Mutating a minibinder against RecX

The target was the bacterial regulatory protein RecX.

Target sequence: MDEEREYGRAEGKAFRLLTLRAHSEKELCAKLRAGGFPAPVVERVVRRCRELGYLNDEAFARQRARALAVNRLAGDRRIAFDLRERGIDAGLSARVIAEVRGELDEEEAVKRLLRKKIRGRPVAALTEREKAGLARSLMGKGFPTGLILKILKKTEEEGFHDDDGE

Starting minibinder: SSEFEKLAKRLKEQLAAVKAKPTAEGFAEAIRLAIEARNALAELLAASDDDDDDDEDDEAEFMELLAELFDVYSRLFENGDFFDDDDDD

All structures and outcomes described here were computed, and none was measured in an experiment.

1. The first mutant changed Phe27 to Leu, Ala34 to Val and Asn39 to Phe, all in the binder's second helix. The combination was predicted to be damaging. The parent, here the starting design, had no reliable position on RecX, and neither did this mutant, so no contacts could explain the difference.

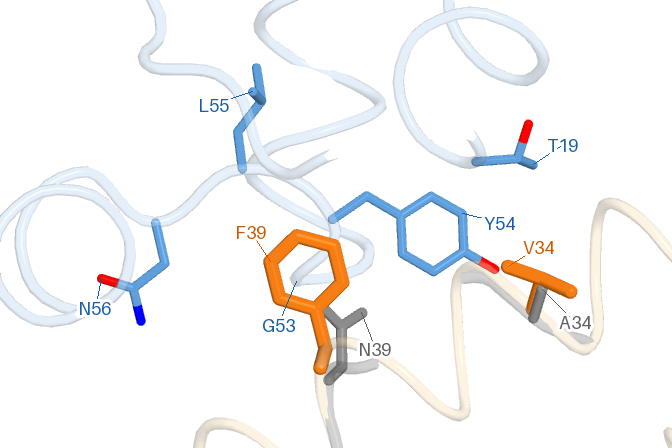
Asn39 to Phe and Ala34 to Val are overlaid near the target's Thr19 and Tyr54, with old side chains gray, new ones orange and target residues blue. In every panel, a dashed line is a polar contact in that particular model; the text goes by what most predictions agree on, which may be fewer bonds.

2. Ile35 to His and Glu43 to Trp in the second helix, with Phe62 to Met in the third, were expected to hurt. Two aromatic side chains were added and one removed, but the binding mode remained uncertain.

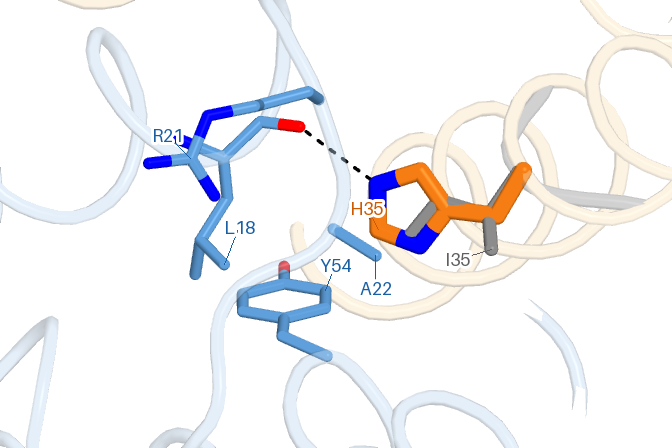
Ile35 to His is overlaid near the target's Leu18, Arg21, Ala22 and Tyr54.

3. With Arg38 to Lys, Leu66 to Tyr and Glu78 to Ile, the modelled interface deteriorated. Lysine kept the positive charge in the second helix but offered fewer hydrogen-bond donors than arginine. Without a dependable model of the complex, it was unclear whether this or the third-helix mutations mattered.

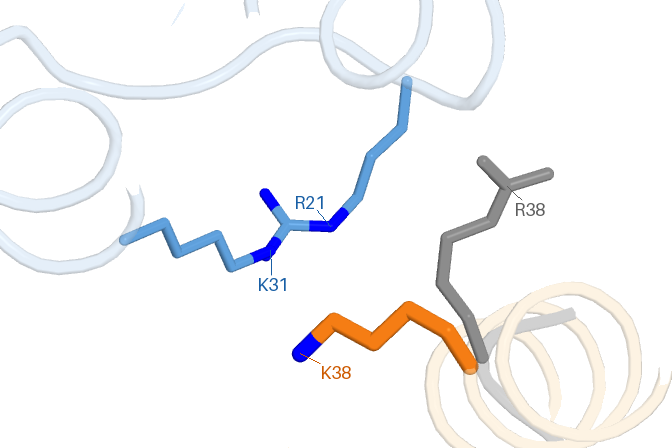
Arg38 to Lys is overlaid near the target's Arg21 and Lys31.

4. Ile35 to Val, Phe62 to Leu and Leu69 to Phe were together predicted to destabilize the complex. These exchanges altered the size and shape of hydrophobic side chains in the second and third helices, and the binder still found no settled site.

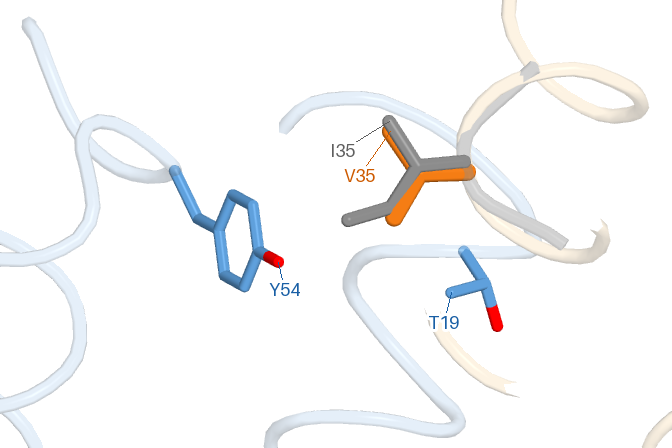
Ile35 to Val is overlaid near the target's Thr19 and Tyr54.

5. A mutant carrying Phe27 to Thr, Ile31 to Met and Ala34 to Gln was expected to do worse than the parent. The mutations lay along one face of the second helix and made it more polar overall. No trustworthy contacts emerged to separate their effects.

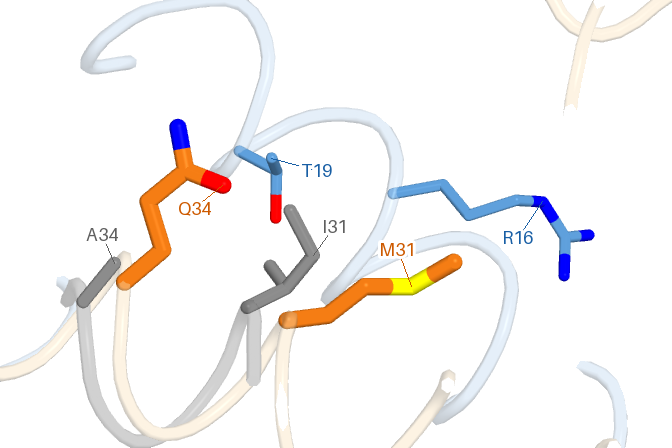
Ile31 to Met and Ala34 to Gln are overlaid near the target's Arg16 and Thr19.

6. Changing Ala28 to Trp, Ile35 to Asn and Arg38 to Thr was predicted to be damaging. The second helix gained a bulky ring while losing a hydrophobic side chain and a positive charge. Its placement on RecX stayed unresolved.

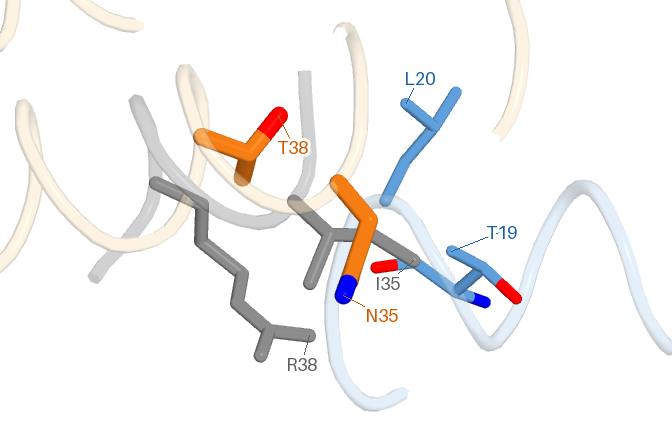
Arg38 to Thr and Ile35 to Asn are overlaid near the target's Thr19 and Leu20.

7. Phe27 to Glu, Leu69 to Met and Glu78 to Leu were jointly expected to hurt. They put an acid in the second helix of an already acidic binder and took one from the third, again without yielding a credible complex.

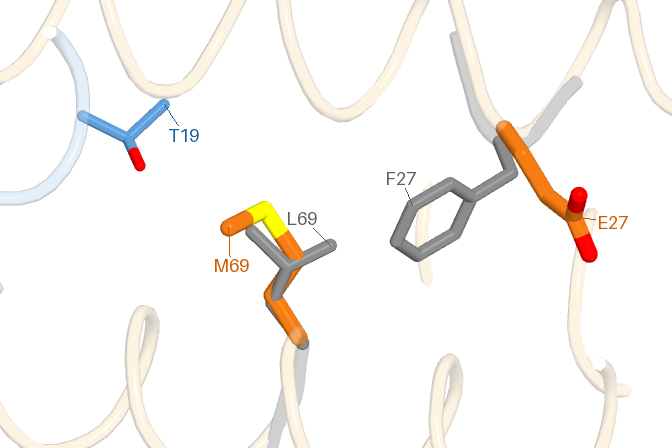
Leu69 to Met and Phe27 to Glu are overlaid near the target's Thr19.

8. When the third helix received Phe62 to His, Leu66 to Phe and Phe70 to Ile, the modelled interface deteriorated. This redistribution of rings along the helix left the binding mode undefined, and the starting design remained the parent.

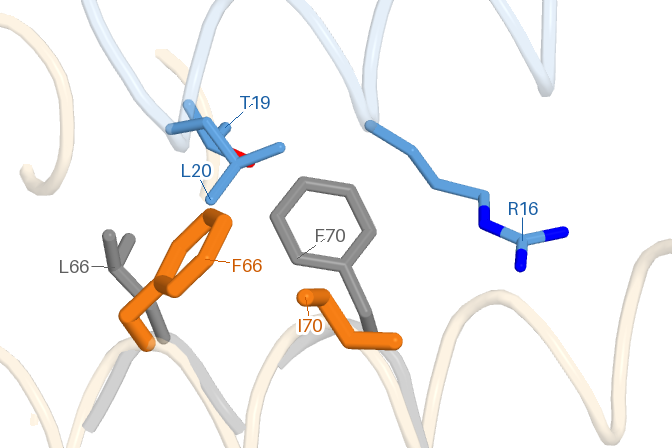
Phe70 to Ile and Leu66 to Phe are overlaid near the target's Arg16, Thr19 and Leu20.

9. Ile31 to Met, Tyr73 to Phe and Phe77 to Trp were predicted to stabilize the complex greatly. The binder now took up a defined position. In its second helix, Met31 lay against the target's Phe15, Thr19 and Tyr54. In its third, Phe73 covered the target's Gly12 and Phe15, while Trp77 rested on Glu4 and Gly8. Glycines leave a helix surface open to flat rings, which may explain the fit, and removing the hydroxyl at position 73 may have avoided burying a polar group. No mutation could be credited alone, and Met31 had not sufficed in mutant 5. All three were carried forward in the new parent.

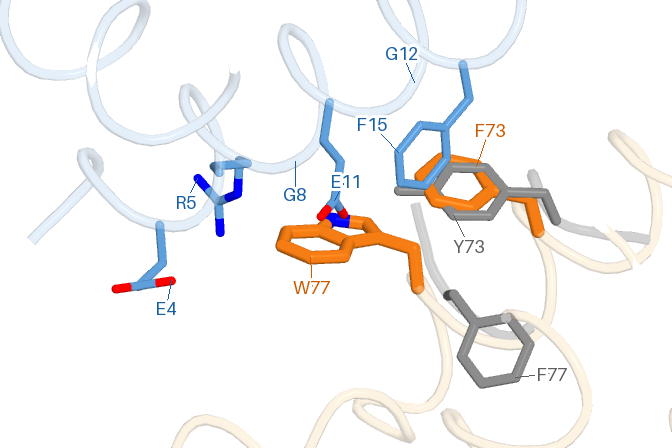
Tyr73 to Phe and Phe77 to Trp are shown with the target's Glu4, Gly8, Gly12 and Phe15.

10. Met31 to Phe, Leu66 to Ser and Asp85 to Trp were predicted to be severely damaging. The binder lost its defined position. A rigid ring may have fitted poorly where the flexible Met31 had met the target's Phe15, Thr19 and Tyr54, and the small, polar serine probably could not replace the packing of Leu66 against the target's Thr19. Asp85, in the binder's tail, had made no lasting contact.

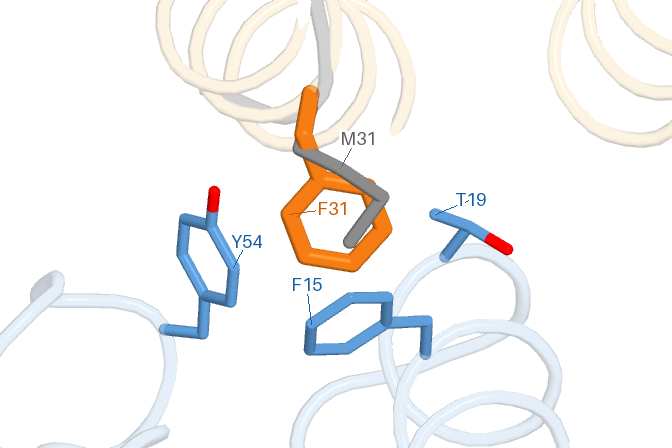
Met31 to Phe is overlaid near the target's Phe15, Thr19 and Tyr54.

11. Phe27 to Ile, Ile35 to Tyr and Arg38 to Asp were expected to hurt badly, and no reliable complex remained. In the parent, Phe27 had touched the target's Phe15, and Ile35 its Tyr54. The binder's Arg38 had lain along target residues Thr19 to Ala22, hydrogen bonding to the backbone of Leu18 and Arg21. Arginine suits such a helix end, where backbone carbonyls are typically exposed, whereas aspartate is short and cannot donate those bonds. That loss was a plausible cause, although the other mutations may have contributed.

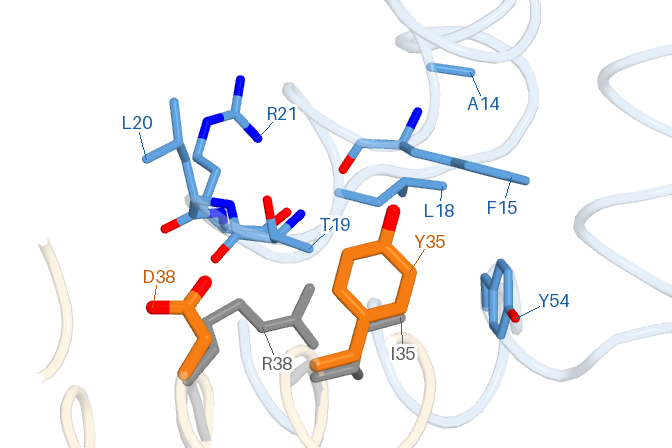
Arg38 to Asp and Ile35 to Tyr are overlaid near the target's Leu18, Thr19, Arg21 and Tyr54.

12. With Met31 to Arg, Ala34 to Lys and Met63 to Ala, the modelled interface deteriorated sharply. The binder could no longer be placed with confidence. Long cationic side chains replaced Met31, beside the target's Phe15 and Tyr54, and Ala34, which had only grazed its Thr19. Burying charge there would probably be costly. Shortening Met63 also removed the side chain that had covered the target's Leu20.

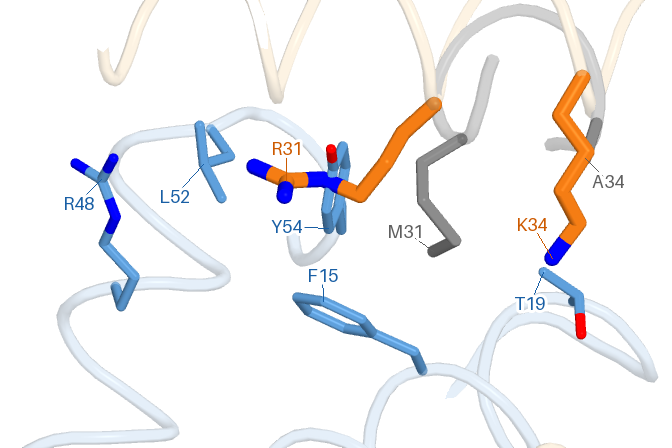
Met31 to Arg and Ala34 to Lys are overlaid near the target's Phe15, Thr19, Leu52 and Tyr54.

13. Ala28 to His, Phe70 to Tyr and Val72 to Leu were predicted to be advantageous. His28 kept the backbone hydrogen bond that alanine had made to the target's Tyr54, added a side-chain hydrogen bond to it, and packed against Phe15, Leu52 and Tyr54. The binder's Phe70 had leaned on the target's Phe15, Arg16 and Thr19, whereas Tyr70 retained the Arg16 contact and hydrogen bonded to Thr19. Position 72 had no persistent contact before or after. The gain therefore probably came from rings that could both pack and hydrogen bond, though neither was tested alone. This mutant became the parent.

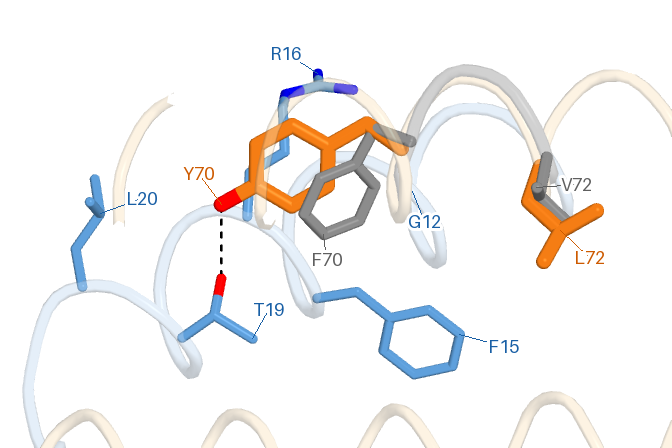
Phe70 to Tyr and Val72 to Leu are shown with the target's Phe15, Arg16 and Thr19.

14. Phe27 to Leu, Glu43 to Gln and Ala46 to Leu were predicted to destabilize the complex markedly. Leu27 lost contact with the target's Phe15, and the neutral Gln43 gave up a salt bridge to its Arg66. Leu46 packed against that arginine, where alanine had merely brushed the target's Asn71. The binder also shifted: its Arg32 reached the target's Tyr54, and its Ile35 reached Leu18 and Thr19, but His28 lost its side-chain hydrogen bond to Tyr54 and its packing on Leu52 and Tyr54. The new contacts apparently did not repay these losses.

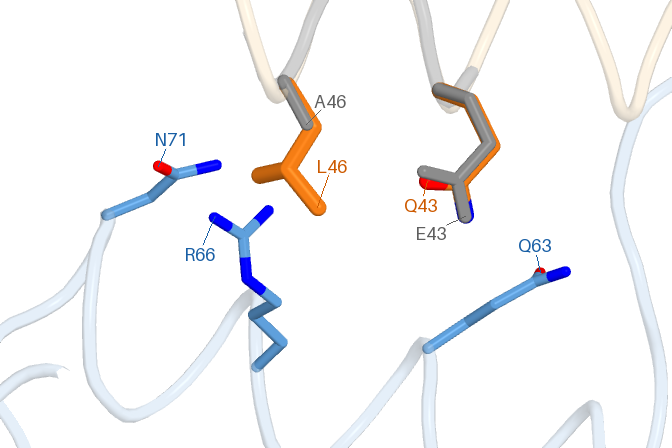
Ala46 to Leu and Glu43 to Gln are overlaid near the target's Gln63, Arg66 and Asn71.

15. Met31 to Ile, Ala34 to Met and Leu69 to His were expected to hurt greatly. The local contacts did little to explain this. Ile31 kept methionine's partners, Met34 packed more fully on the target's Thr19, and His69 skimmed it as leucine had. Elsewhere the binder gained hydrogen bonds from Asn39 to the target's Gln63 and from Tyr70 to the backbone of its Arg16, plus a salt bridge from Glu78 to that arginine. However, binder residues Phe27, Arg38 and Met63 lost their packing on Phe15, Thr19 and Leu20, respectively. The bulk at position 34 may have disturbed a close fit that extra polar contacts could not restore.

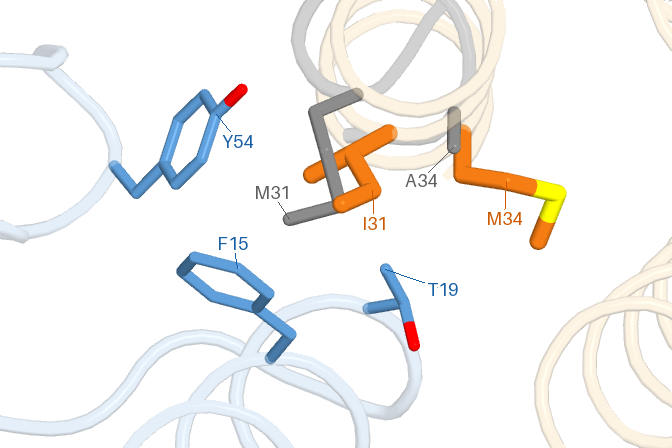
Met31 to Ile and Ala34 to Met are shown with the target's Phe15, Thr19 and Tyr54.

16. Ala34 to Leu, Tyr70 to Glu and Phe73 to Trp were predicted to be highly damaging, leaving the binder without a dependable position. Glutamate might in principle have paired with the target's Arg16, but it removed the ring that had packed there and the hydroxyl that had bonded to Thr19. Tryptophan may have been too large where Phe73 had fitted against the target's Glu11, Gly12 and Phe15, and Leu34 may have crowded its Thr19.

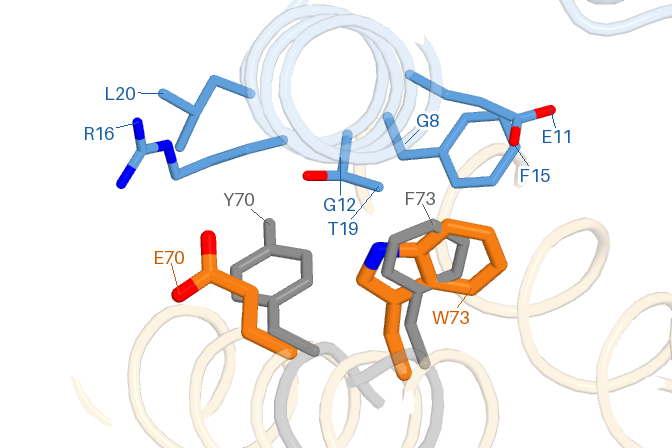
Phe73 to Trp and Tyr70 to Glu are shown with the target's Gly12, Phe15, Arg16 and Thr19.

The best design was mutant 13, with a confidently modelled interface and a far better predicted complex than the start. It carried Ala28 to His, Ile31 to Met, Phe70 to Tyr, Val72 to Leu, Tyr73 to Phe and Phe77 to Trp.

Final minibinder: SSEFEKLAKRLKEQLAAVKAKPTAEGFHEAMRLAIEARNALAELLAASDDDDDDDEDDEAEFMELLAELYDLFSRLWENGDFFDDDDDD

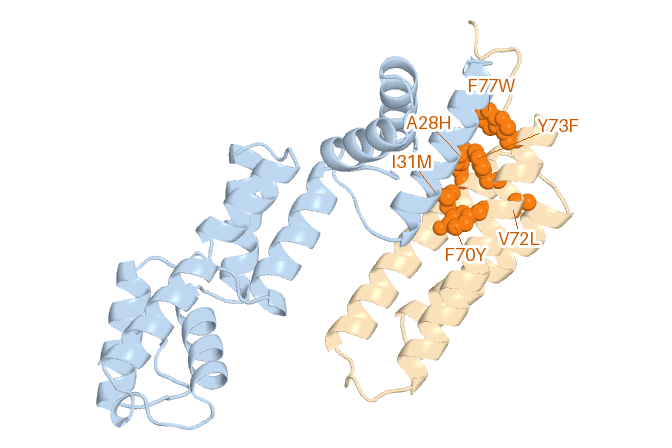
The whole final complex is shown with the target pale blue, the binder pale orange and side chains that differ from the start as orange spheres.

The predictions favored a binder whose second and third helices closely covered the target helix bearing Phe15 and Thr19. From the second helix, aromatic Phe27 and flexible Met31 met Phe15, while His28 and hydrophobic Ile35 joined Met31 at the target's Tyr54. From the third, Phe73 and Trp77 laid rings over the target's Gly12 and Gly8, with Trp77 also reaching Tyr7, and hydrophobic Met63 and Leu66 covered Leu20 and Thr19. The favored polar groups had specific partners on RecX: His28 with Tyr54, Tyr70 with Thr19, Arg38 with the backbone of Leu18 and Arg21, and Glu43 with Arg66.

Because mutations always came in groups, the cautions were inferences. The predictions favored keeping binder position 34 small, since every mutant that enlarged it fared worse, and keeping Phe27, Ile35 and Arg38. They argued against charge or a rigid ring at position 31, short side chains at 63 and 66, an acid at 70, a larger ring at 73, and peripheral contacts gained at the expense of packing around the target's Phe15, Thr19 and Tyr54.